# Mutations in a nanobody designed against a cyanobacterial aspartyl protease

The target was an aspartyl protease from Cyanobacteriota.

Target sequence: MIHGYFGDEGQLFFEVELISADGLNMPVDTLLDTGFTGFMAINKQDLDALNWEFISEQRMRTAQGIKIFDIYLGKVILDNQEYEIPVYAGDQLTEILLGSRWLEFLPLVVNFQAGILTLG

Starting nanobody, numbered sequentially: QVQLVESGGGSVQAGGSLRLSCAASGSISSLRFVGWFRQAPGKEREGVAALRVSSGKTYYANSVKGRFTVSLDNAKNTVYLQMNSLKPEDTALYYCAAWKHPRYLWGRASSVDYWGQGTQVTVSA

In silico complex, binder last:
């Protein structure tokens, strides 16, 4: 189970670690976006430091409609567990997104009044 | 507000050691990370080491892993960087840094909320 925090505008943030192809661990904040149905999305400009392997292009439904993304094989640590996942990369992302695919395995608890935000 | 003041820089021969200190004024308990960046001549500022304030967990650039150790003395509000087995390519201006939100990849300075003034480290062949 990991504890997140609420952003000033009510965003749901969770910290994860990205692992580069060279083995460098990088803690990053992610924005939980249930409108994104994958595992993770990042800006293409961040891929240079990660050196992850390109897999394919995919069409993906988002809150902004269908977008085309490049897909990379990424490595992420969430709740001290390492996952190898498809990571979607796009040009216009201002946040690293954590998608609803995680919610198939990890319970999400959101209670603004109690200040509770947990995943897992 | 947090103010960061580095010390301990200097000149050393390759293979030597130095210990950098960063005295923080103000409370660092509200920040999630403290750490060190460096900038060599003609290069962009890059992340070297980071420490999570709440747990003490440490993170290192691959180029320094195994040689450098970051630590925090909460009682003194001081961040340290122990640098061992120094190489000429470690020559740089070293900056203490502190931040709340680790956006993107460390090695990008845009996430940093507070910077020190920097302390020079020079490693001779």
């Amino acid at each position: 189970m990991i504890h997140g925090y609420f952003g000033d505008e009510g965003q749901l943030f969770f910290e994860v670690e990205l692992i580069s192809a060279d083995g460098l661990n990088m803690p990053v904040d992610t924005l939980l976006d249930t409108g994104f149905t994958g595992f993770m999305a990042i800006n293409k400009q961040d891929l240079d430091a990660l050196n992850w392997e390109f897999i394919s292009e995919q069409r993906m439904r988002t809150a902004q409609g269908i977008k085309i993304f490049d897909i990379y094989l990424g490595k992420v640590i969430l709740d001290n567990q390492e996952y190898e996942i498809p990571v979607y990369a796009g040009d216009q992302l201002t946040e690293i997104l954590l998608g609803s695919r995680w919610l198939e395995f990890l319970p999400l608890v959101v209670n603004f009044q109690a200040g509770i935000l947990t995943l897992g | 507000q947090v103010q960061l003041v580095e010390s301990g820089g200097g000149s050393v021969q390759a293979g030597g050691s130095l210990r950098l200190s960063c005295a923080a004024s103000g409370s660092i308990s509200s920040l999630r990370f403290v750490g060190w960046f460096r900038q060599a001549p003609g290069k962009e500022r890059e992340g070297v080491a980071a420490l999570r304030v709440s747990s003490g967990k440490t993170y290192y650039a691959n180029s320094v892993k195994g040689r450098f150790t970051v630590s925090l003395d909460n009682a003194k509000n001081t961040v340290y960087l122990q640098m061992n087995s120094l190489k000429p390519e470690d020559t740089a201006l070293y900056y203490c840094a502190a931040w709340k939100h680790p956006r993107y990849l460390w090695g990008r300075a845009s996430s940093v909320d507070y910077w020190g003034q920097g302390t020079q480290v020079t490693v001779s062949a």

All structures and outcomes below were predicted by computer, and none was measured in the laboratory.

(1) H101R left predicted binding about the same. In the binder's CDR3, His101 had hydrogen-bonded to target Tyr5 and Asp29. Arginine instead packed against target Phe13 and Asp29 and formed salt bridges with Asp29 and Glu95. The new charge pairs apparently only offset the lost interactions, and the starting nanobody remained the working design.

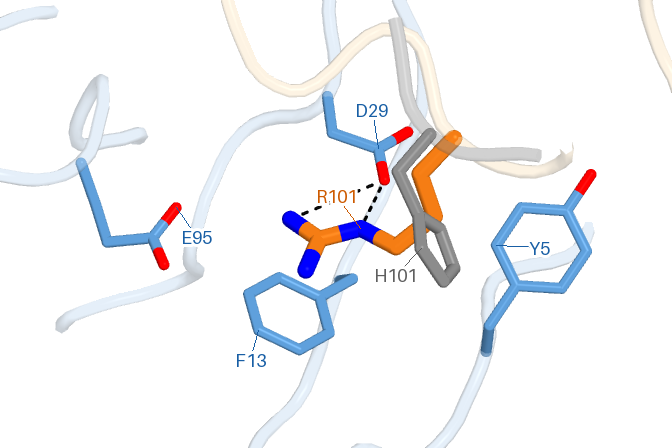
H101R beside target Tyr5, Phe13, Asp29 and Glu95, with the old side chain in gray, the new one in orange and target residues in blue. The close-ups each come from a single predicted structure, whose polar contacts are dashed; a bond that most other predictions lack is treated as absent in the text.

(2) F33Y/H101R/P102L/S111N made predicted binding much stronger and became the working design. In CDR1, Tyr33 kept the phenylalanine's contact with target Pro27, left Glu15 and gained a hydrogen bond to Asp29. Binder Arg101 again paired with target Glu95. Leu102 rested on target Pro27 and Val28 but lacked the proline's backbone hydrogen bond to Asp29, while Asn111 made no lasting contact. Binder Arg52 also gained contacts with target Glu15, Val16 and Pro27. Since H101R alone had been neutral, the gain presumably needed at least one of the other mutations.

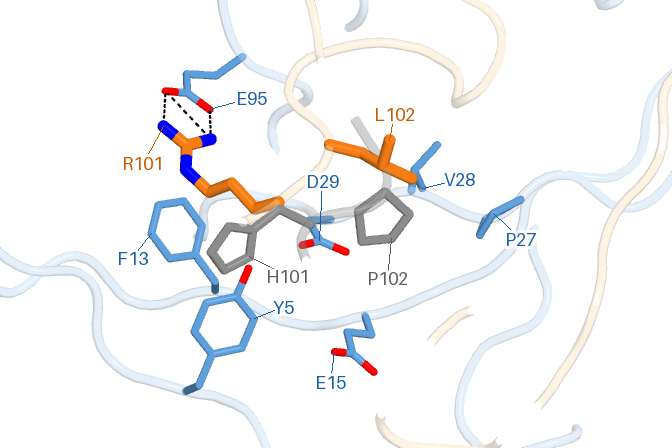
P102L and H101R with target Tyr5, Phe13, Glu15, Pro27, Val28, Asp29 and Glu95.

(3) L102Y was predicted to be very harmful and was discarded. Binder Leu102 had lain against Pro27 and Val28 on a target strand, whereas the mutant could not be placed reliably on the target. A large, rigid ring probably did not fit so close to that strand.

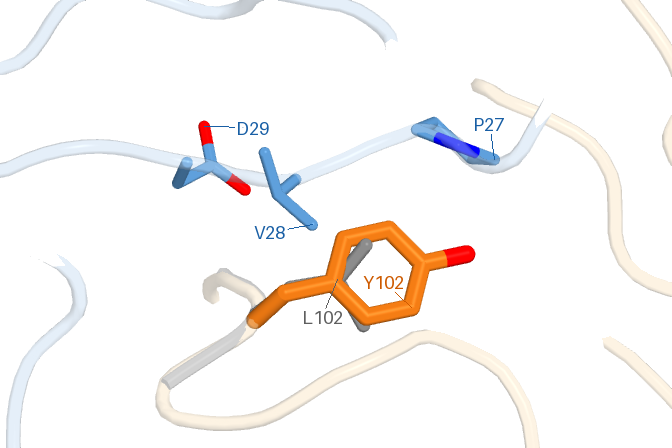
L102Y with target Pro27, Val28 and Asp29.

(4) With L105H, predicted binding was weaker, so the leucine stayed. In CDR3, Leu105 had packed between target Met26 and the helix residues Asp46 and Leu50. Histidine kept Met26 and the hydrogen bond from its own backbone to Asp46, but its ring touched Ala49 in place of Asp46 and Leu50. A polar ring likely suited this largely hydrophobic site less well.

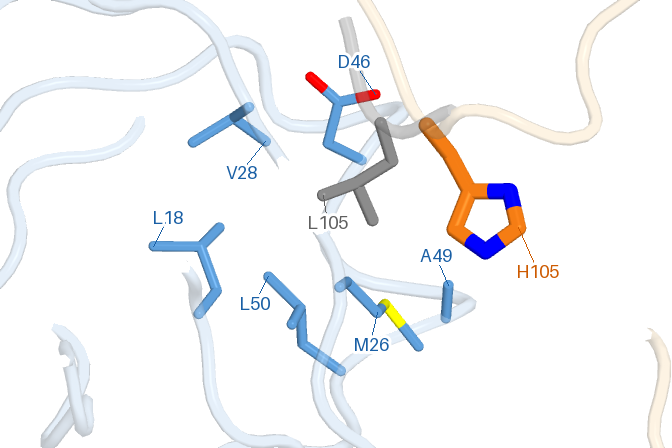
L105H with target Leu18, Met26, Val28, Asp46, Ala49 and Leu50.

(5) W106F/G107T was predicted to be helpful and was carried into the working design. Binder Trp106 had covered target Met26 and Pro27. The smaller Phe106 kept only Met26, which Thr107 also brushed, and binder Leu102 gained a backbone hydrogen bond to target Asp29. Although binder Tyr33 and Arg52 lost some contacts, CDR3 may have settled better along the strand. Neither mutation was tested alone.

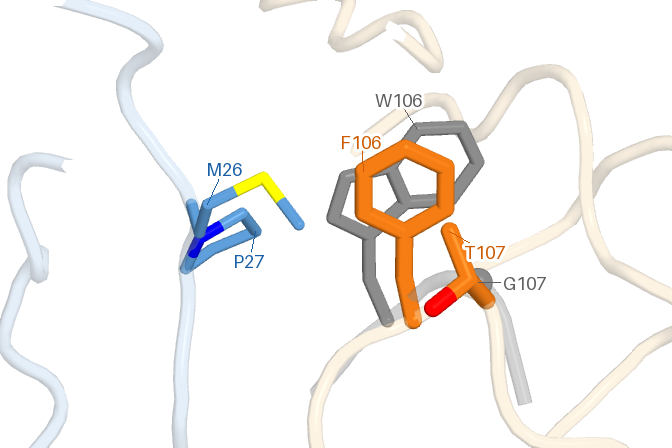
W106F and G107T with target Met26 and Pro27.

(6) Y59F/L105F weakened predicted binding and was not kept. In CDR2, removing the hydroxyl of Tyr59 eliminated its hydrogen bond to target Glu17, though the ring still packed there. Binder Phe105 added target Leu18, Val28 and Ala49 to the leucine's packing partners. Wider contact thus did not ensure improvement, and either the missing hydrogen bond or crowding by the new ring could have been responsible.

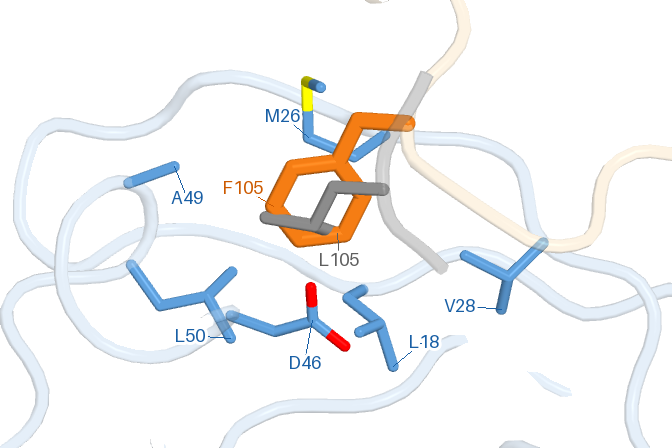
L105F with target Leu18, Met26, Val28, Asp46, Ala49 and Leu50.

(7) Predicted binding was far weaker for L102Y/R103N/Y104K/T107M, which was dropped. Binder Arg103 and Thr107 had only grazed the target, while Tyr104 had packed against target Asn43 and Thr94. No dependable binding mode emerged for the mutant. L102Y had done the same by itself, so little could be learned about the other mutations.

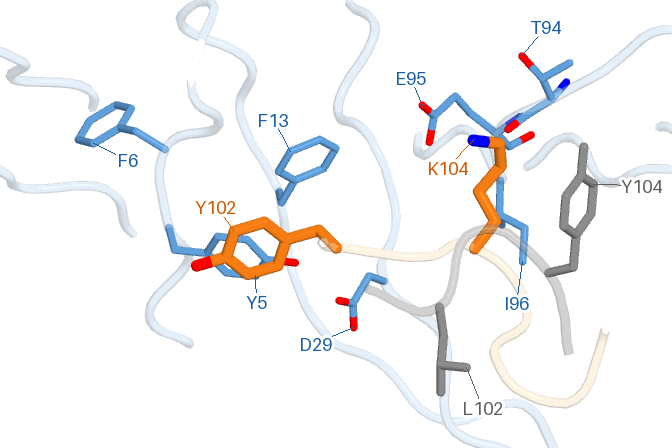
L102Y and Y104K, overlaid on the working design's pose, with target Tyr5, Phe6, Phe13, Asp29, Thr94, Glu95 and Ile96.

(8) R108S was predicted to be harmless, but offered no gain and was not adopted. Binder Arg108 had packed against and hydrogen-bonded to Gln45 on the target helix, and had formed a salt bridge with Asp46. Serine kept just a hydrogen bond to Gln45, against which binder Tyr104 now packed. The salt bridge therefore seemed dispensable in this design.

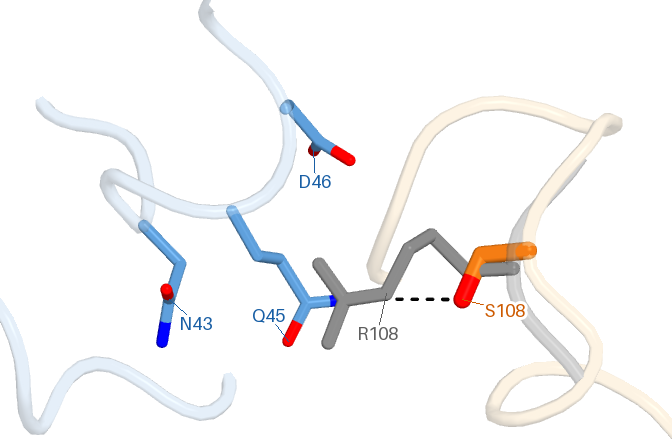
R108S with target Asn43, Gln45 and Asp46.

(9) Y59Q/L102A gave much weaker predicted binding, and the working design stood. Binder Gln59 touched target Met26 and Pro27 but lost the tyrosine's packing and hydrogen bond with Glu17. Ala102 preserved backbone bonding to target Asp29, yet no longer reached Pro27, and neither did binder Tyr33. Thinner packing around Pro27 and the loss at Glu17 may both have contributed.

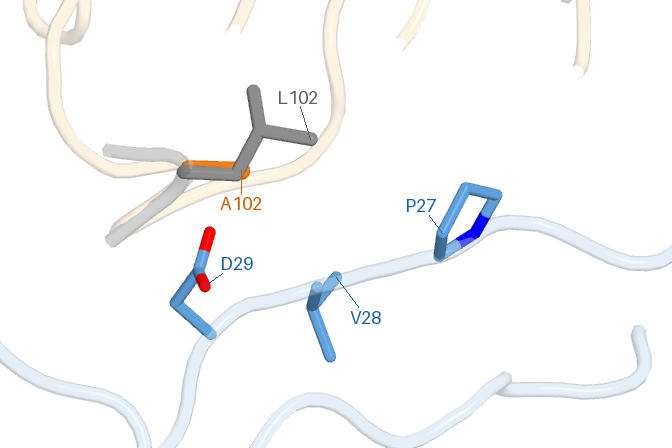
L102A with target Pro27, Val28 and Asp29.

(10) Y33L was predicted to be harmful and was set aside. The ring of binder Tyr33 had rested on target Pro27, which leucine scarcely reached. Binder Arg32 also lost its packing on target Tyr5, and Arg101 its packing on Phe13 and Asp29. Aromatic rings stack well on proline, and this one may also have steadied nearby binder residues.

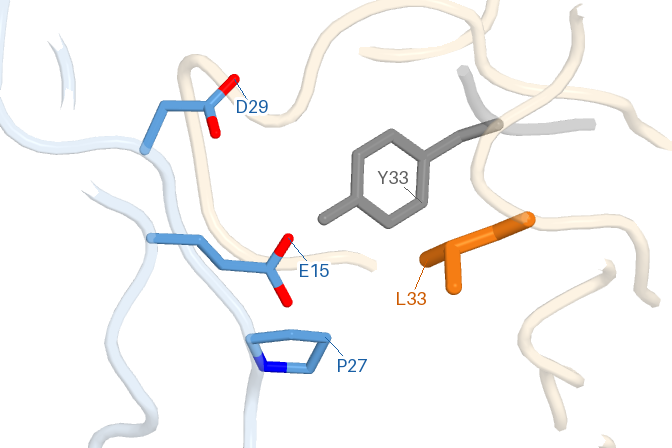
Y33L with target Glu15, Pro27 and Asp29.

(11) Y33T/L102Y/R103Q/F106E sharply weakened predicted binding and was rejected. The mutant had no credible pose. It removed the binder rings that had covered target Pro27 and Met26, and introduced a negative charge facing an acidic target. However, L102Y alone could have accounted for the result.

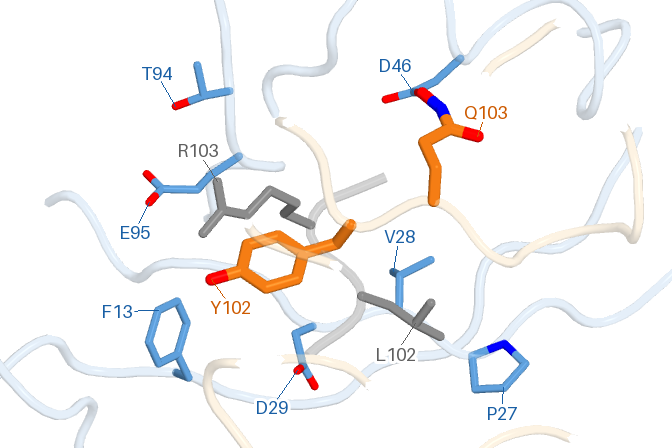
L102Y and R103Q with target Phe13, Pro27, Val28, Asp29, Asp46, Thr94 and Glu95.

(12) Y104F made no clear difference to predicted binding, and the working design was unchanged. Binder Phe104 kept the tyrosine's contact with target Asn43 and exchanged Thr94 for Asp46. The hydroxyl appeared to contribute little.

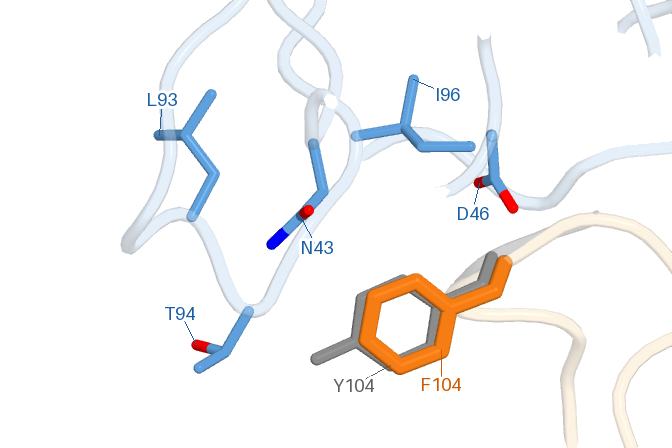
Y104F with target Asn43, Asp46, Leu93, Thr94 and Ile96.

(13) Y104G made predicted binding stronger and joined the working design. Glycine gave up the packing on target Asn43 and Thr94 and made only glancing contacts. Elsewhere, binder Tyr59 gained packing on target Asn25, Phe106 on Pro27, and Arg108 on Asp46. Because phenylalanine had been neutral, removing the ring or freeing the backbone probably let the surrounding residues fit better.

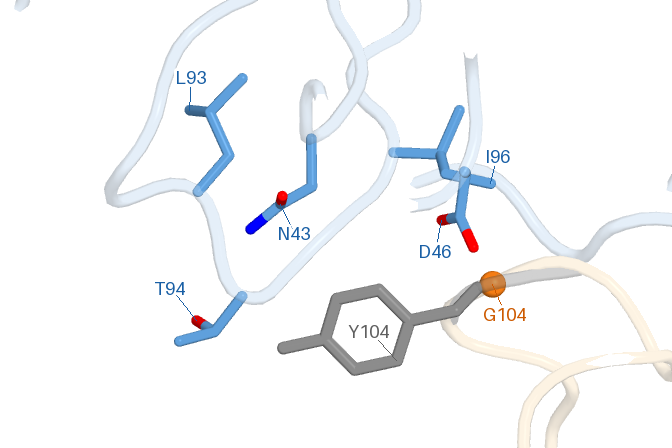
Y104G with target Asn43, Asp46, Leu93, Thr94 and Ile96.

(14) K57R/R101K/F106H/R108T was predicted to be highly harmful and was not retained. Binder Arg57 and Lys101 preserved the salt bridges to target Glu17 and Glu95, respectively. His106 kept target Met26 but lost Pro27, and Thr108 replaced the arginine's network at Gln45 and Asp46 with a hydrogen bond to Asp46. The polar ring at 106 was a plausible cause, given that R108S had been tolerated, but the contacts did not fully explain so large a decline.

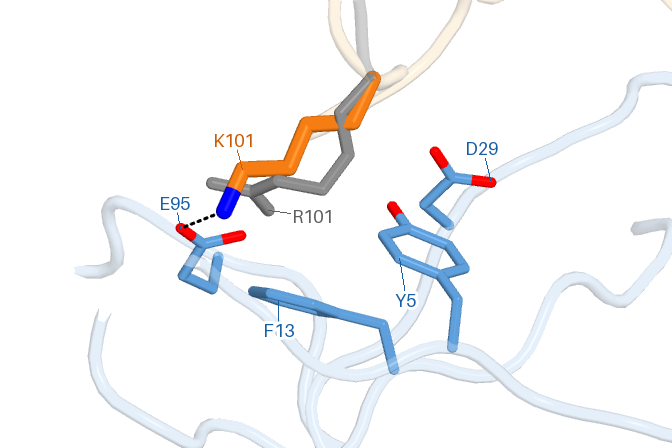
R101K with target Tyr5, Phe13, Asp29 and Glu95.

(15) For R101Y/L105G, predicted binding was much weaker, and neither mutation was kept. Binder Tyr101 packed against target Tyr5 and Phe13 and hydrogen-bonded to the backbone of Asp8, but lost the salt bridge to Glu95. Gly105 vacated the site between target Met26, Asp46 and Leu50. New salt bridges from binder Arg32 to target Asp29 and from Lys100 to Asp8 evidently did not compensate.

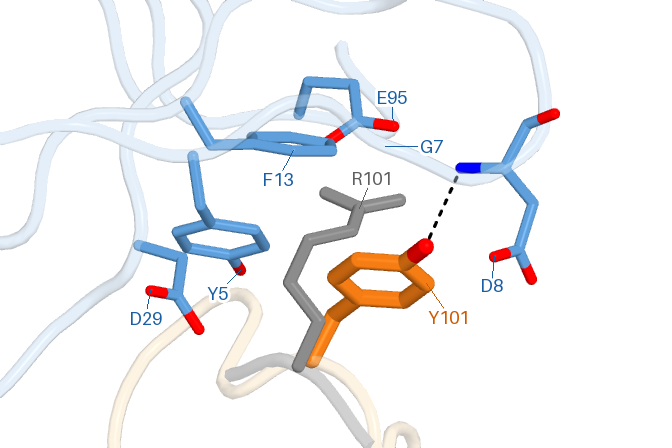
R101Y with target Tyr5, Gly7, Asp8, Phe13, Asp29 and Glu95.

(16) R32H/K57L/L102K/F106L was predicted to be severely harmful and was discarded. In the working design, binder Arg32 had packed on target Tyr5, Lys57 had paired with Glu17, Leu102 had contacted Pro27, and Phe106 had covered Met26 and Pro27. The mutant yielded no trustworthy complex. Losing a salt bridge while placing a charge at a hydrophobic contact could have been costly, but no single mutation could be blamed.

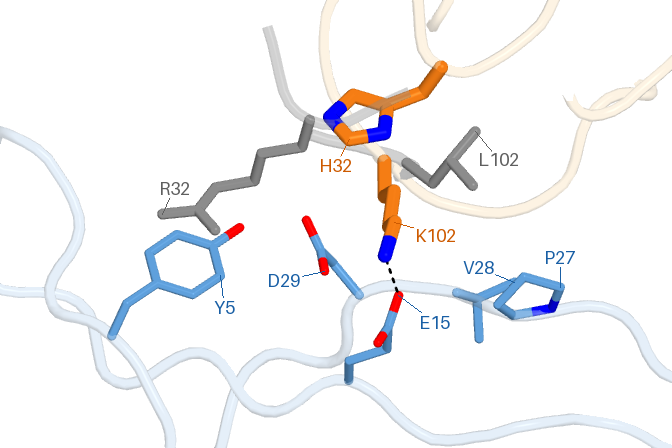
L102K and R32H with target Tyr5, Glu15, Pro27, Val28 and Asp29.

The best design was mutant 13, carrying F33Y/H101R/P102L/Y104G/W106F/G107T/S111N. Its interface was modelled with confidence, and its predicted binding was much stronger than that of the starting nanobody.

Final sequence: QVQLVESGGGSVQAGGSLRLSCAASGSISSLRYVGWFRQAPGKEREGVAALRVSSGKTYYANSVKGRFTVSLDNAKNTVYLQMNSLKPEDTALYYCAAWKRLRGLFTRASNVDYWGQGTQVTVSA

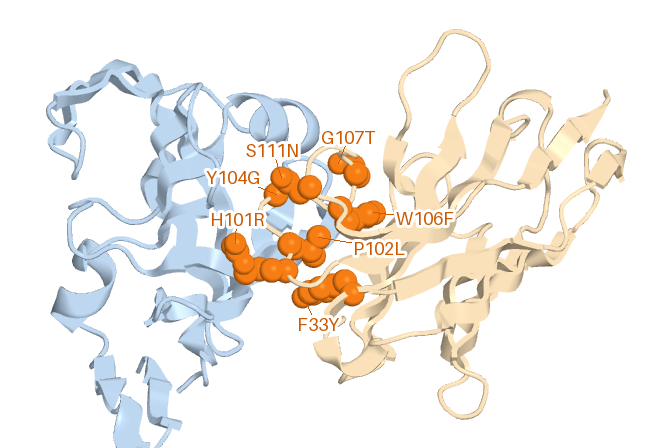
The final complex, with the target in pale blue, the binder in pale orange and side chains that differ from the start as orange spheres.

Overall, the predictions favored hydrophobic cover over target Met26 and Pro27. The binder supplied this with aromatic rings at 33 and 106, Leu102 with its backbone bonded to target Asp29, and Leu105 reaching Leu50 on the helix. Around that core, binder Arg52, Lys57 and Arg101 paired with target Glu15, Glu17 and Glu95, respectively, and Tyr59 hydrogen-bonded to Glu17, although the value of these polar contacts was not established individually. Glycine was preferred to a ring at binder position 104, while 108 tolerated serine.

The predictions argued most clearly against tyrosine at 102, and also against histidine at 105 and leucine at 33. Mutants that replaced Tyr59, shrank Leu102 or Leu105, enlarged Leu105, or put polar side chains at 102 or 106 also fared worse, though each carried other mutations that could have shared the blame.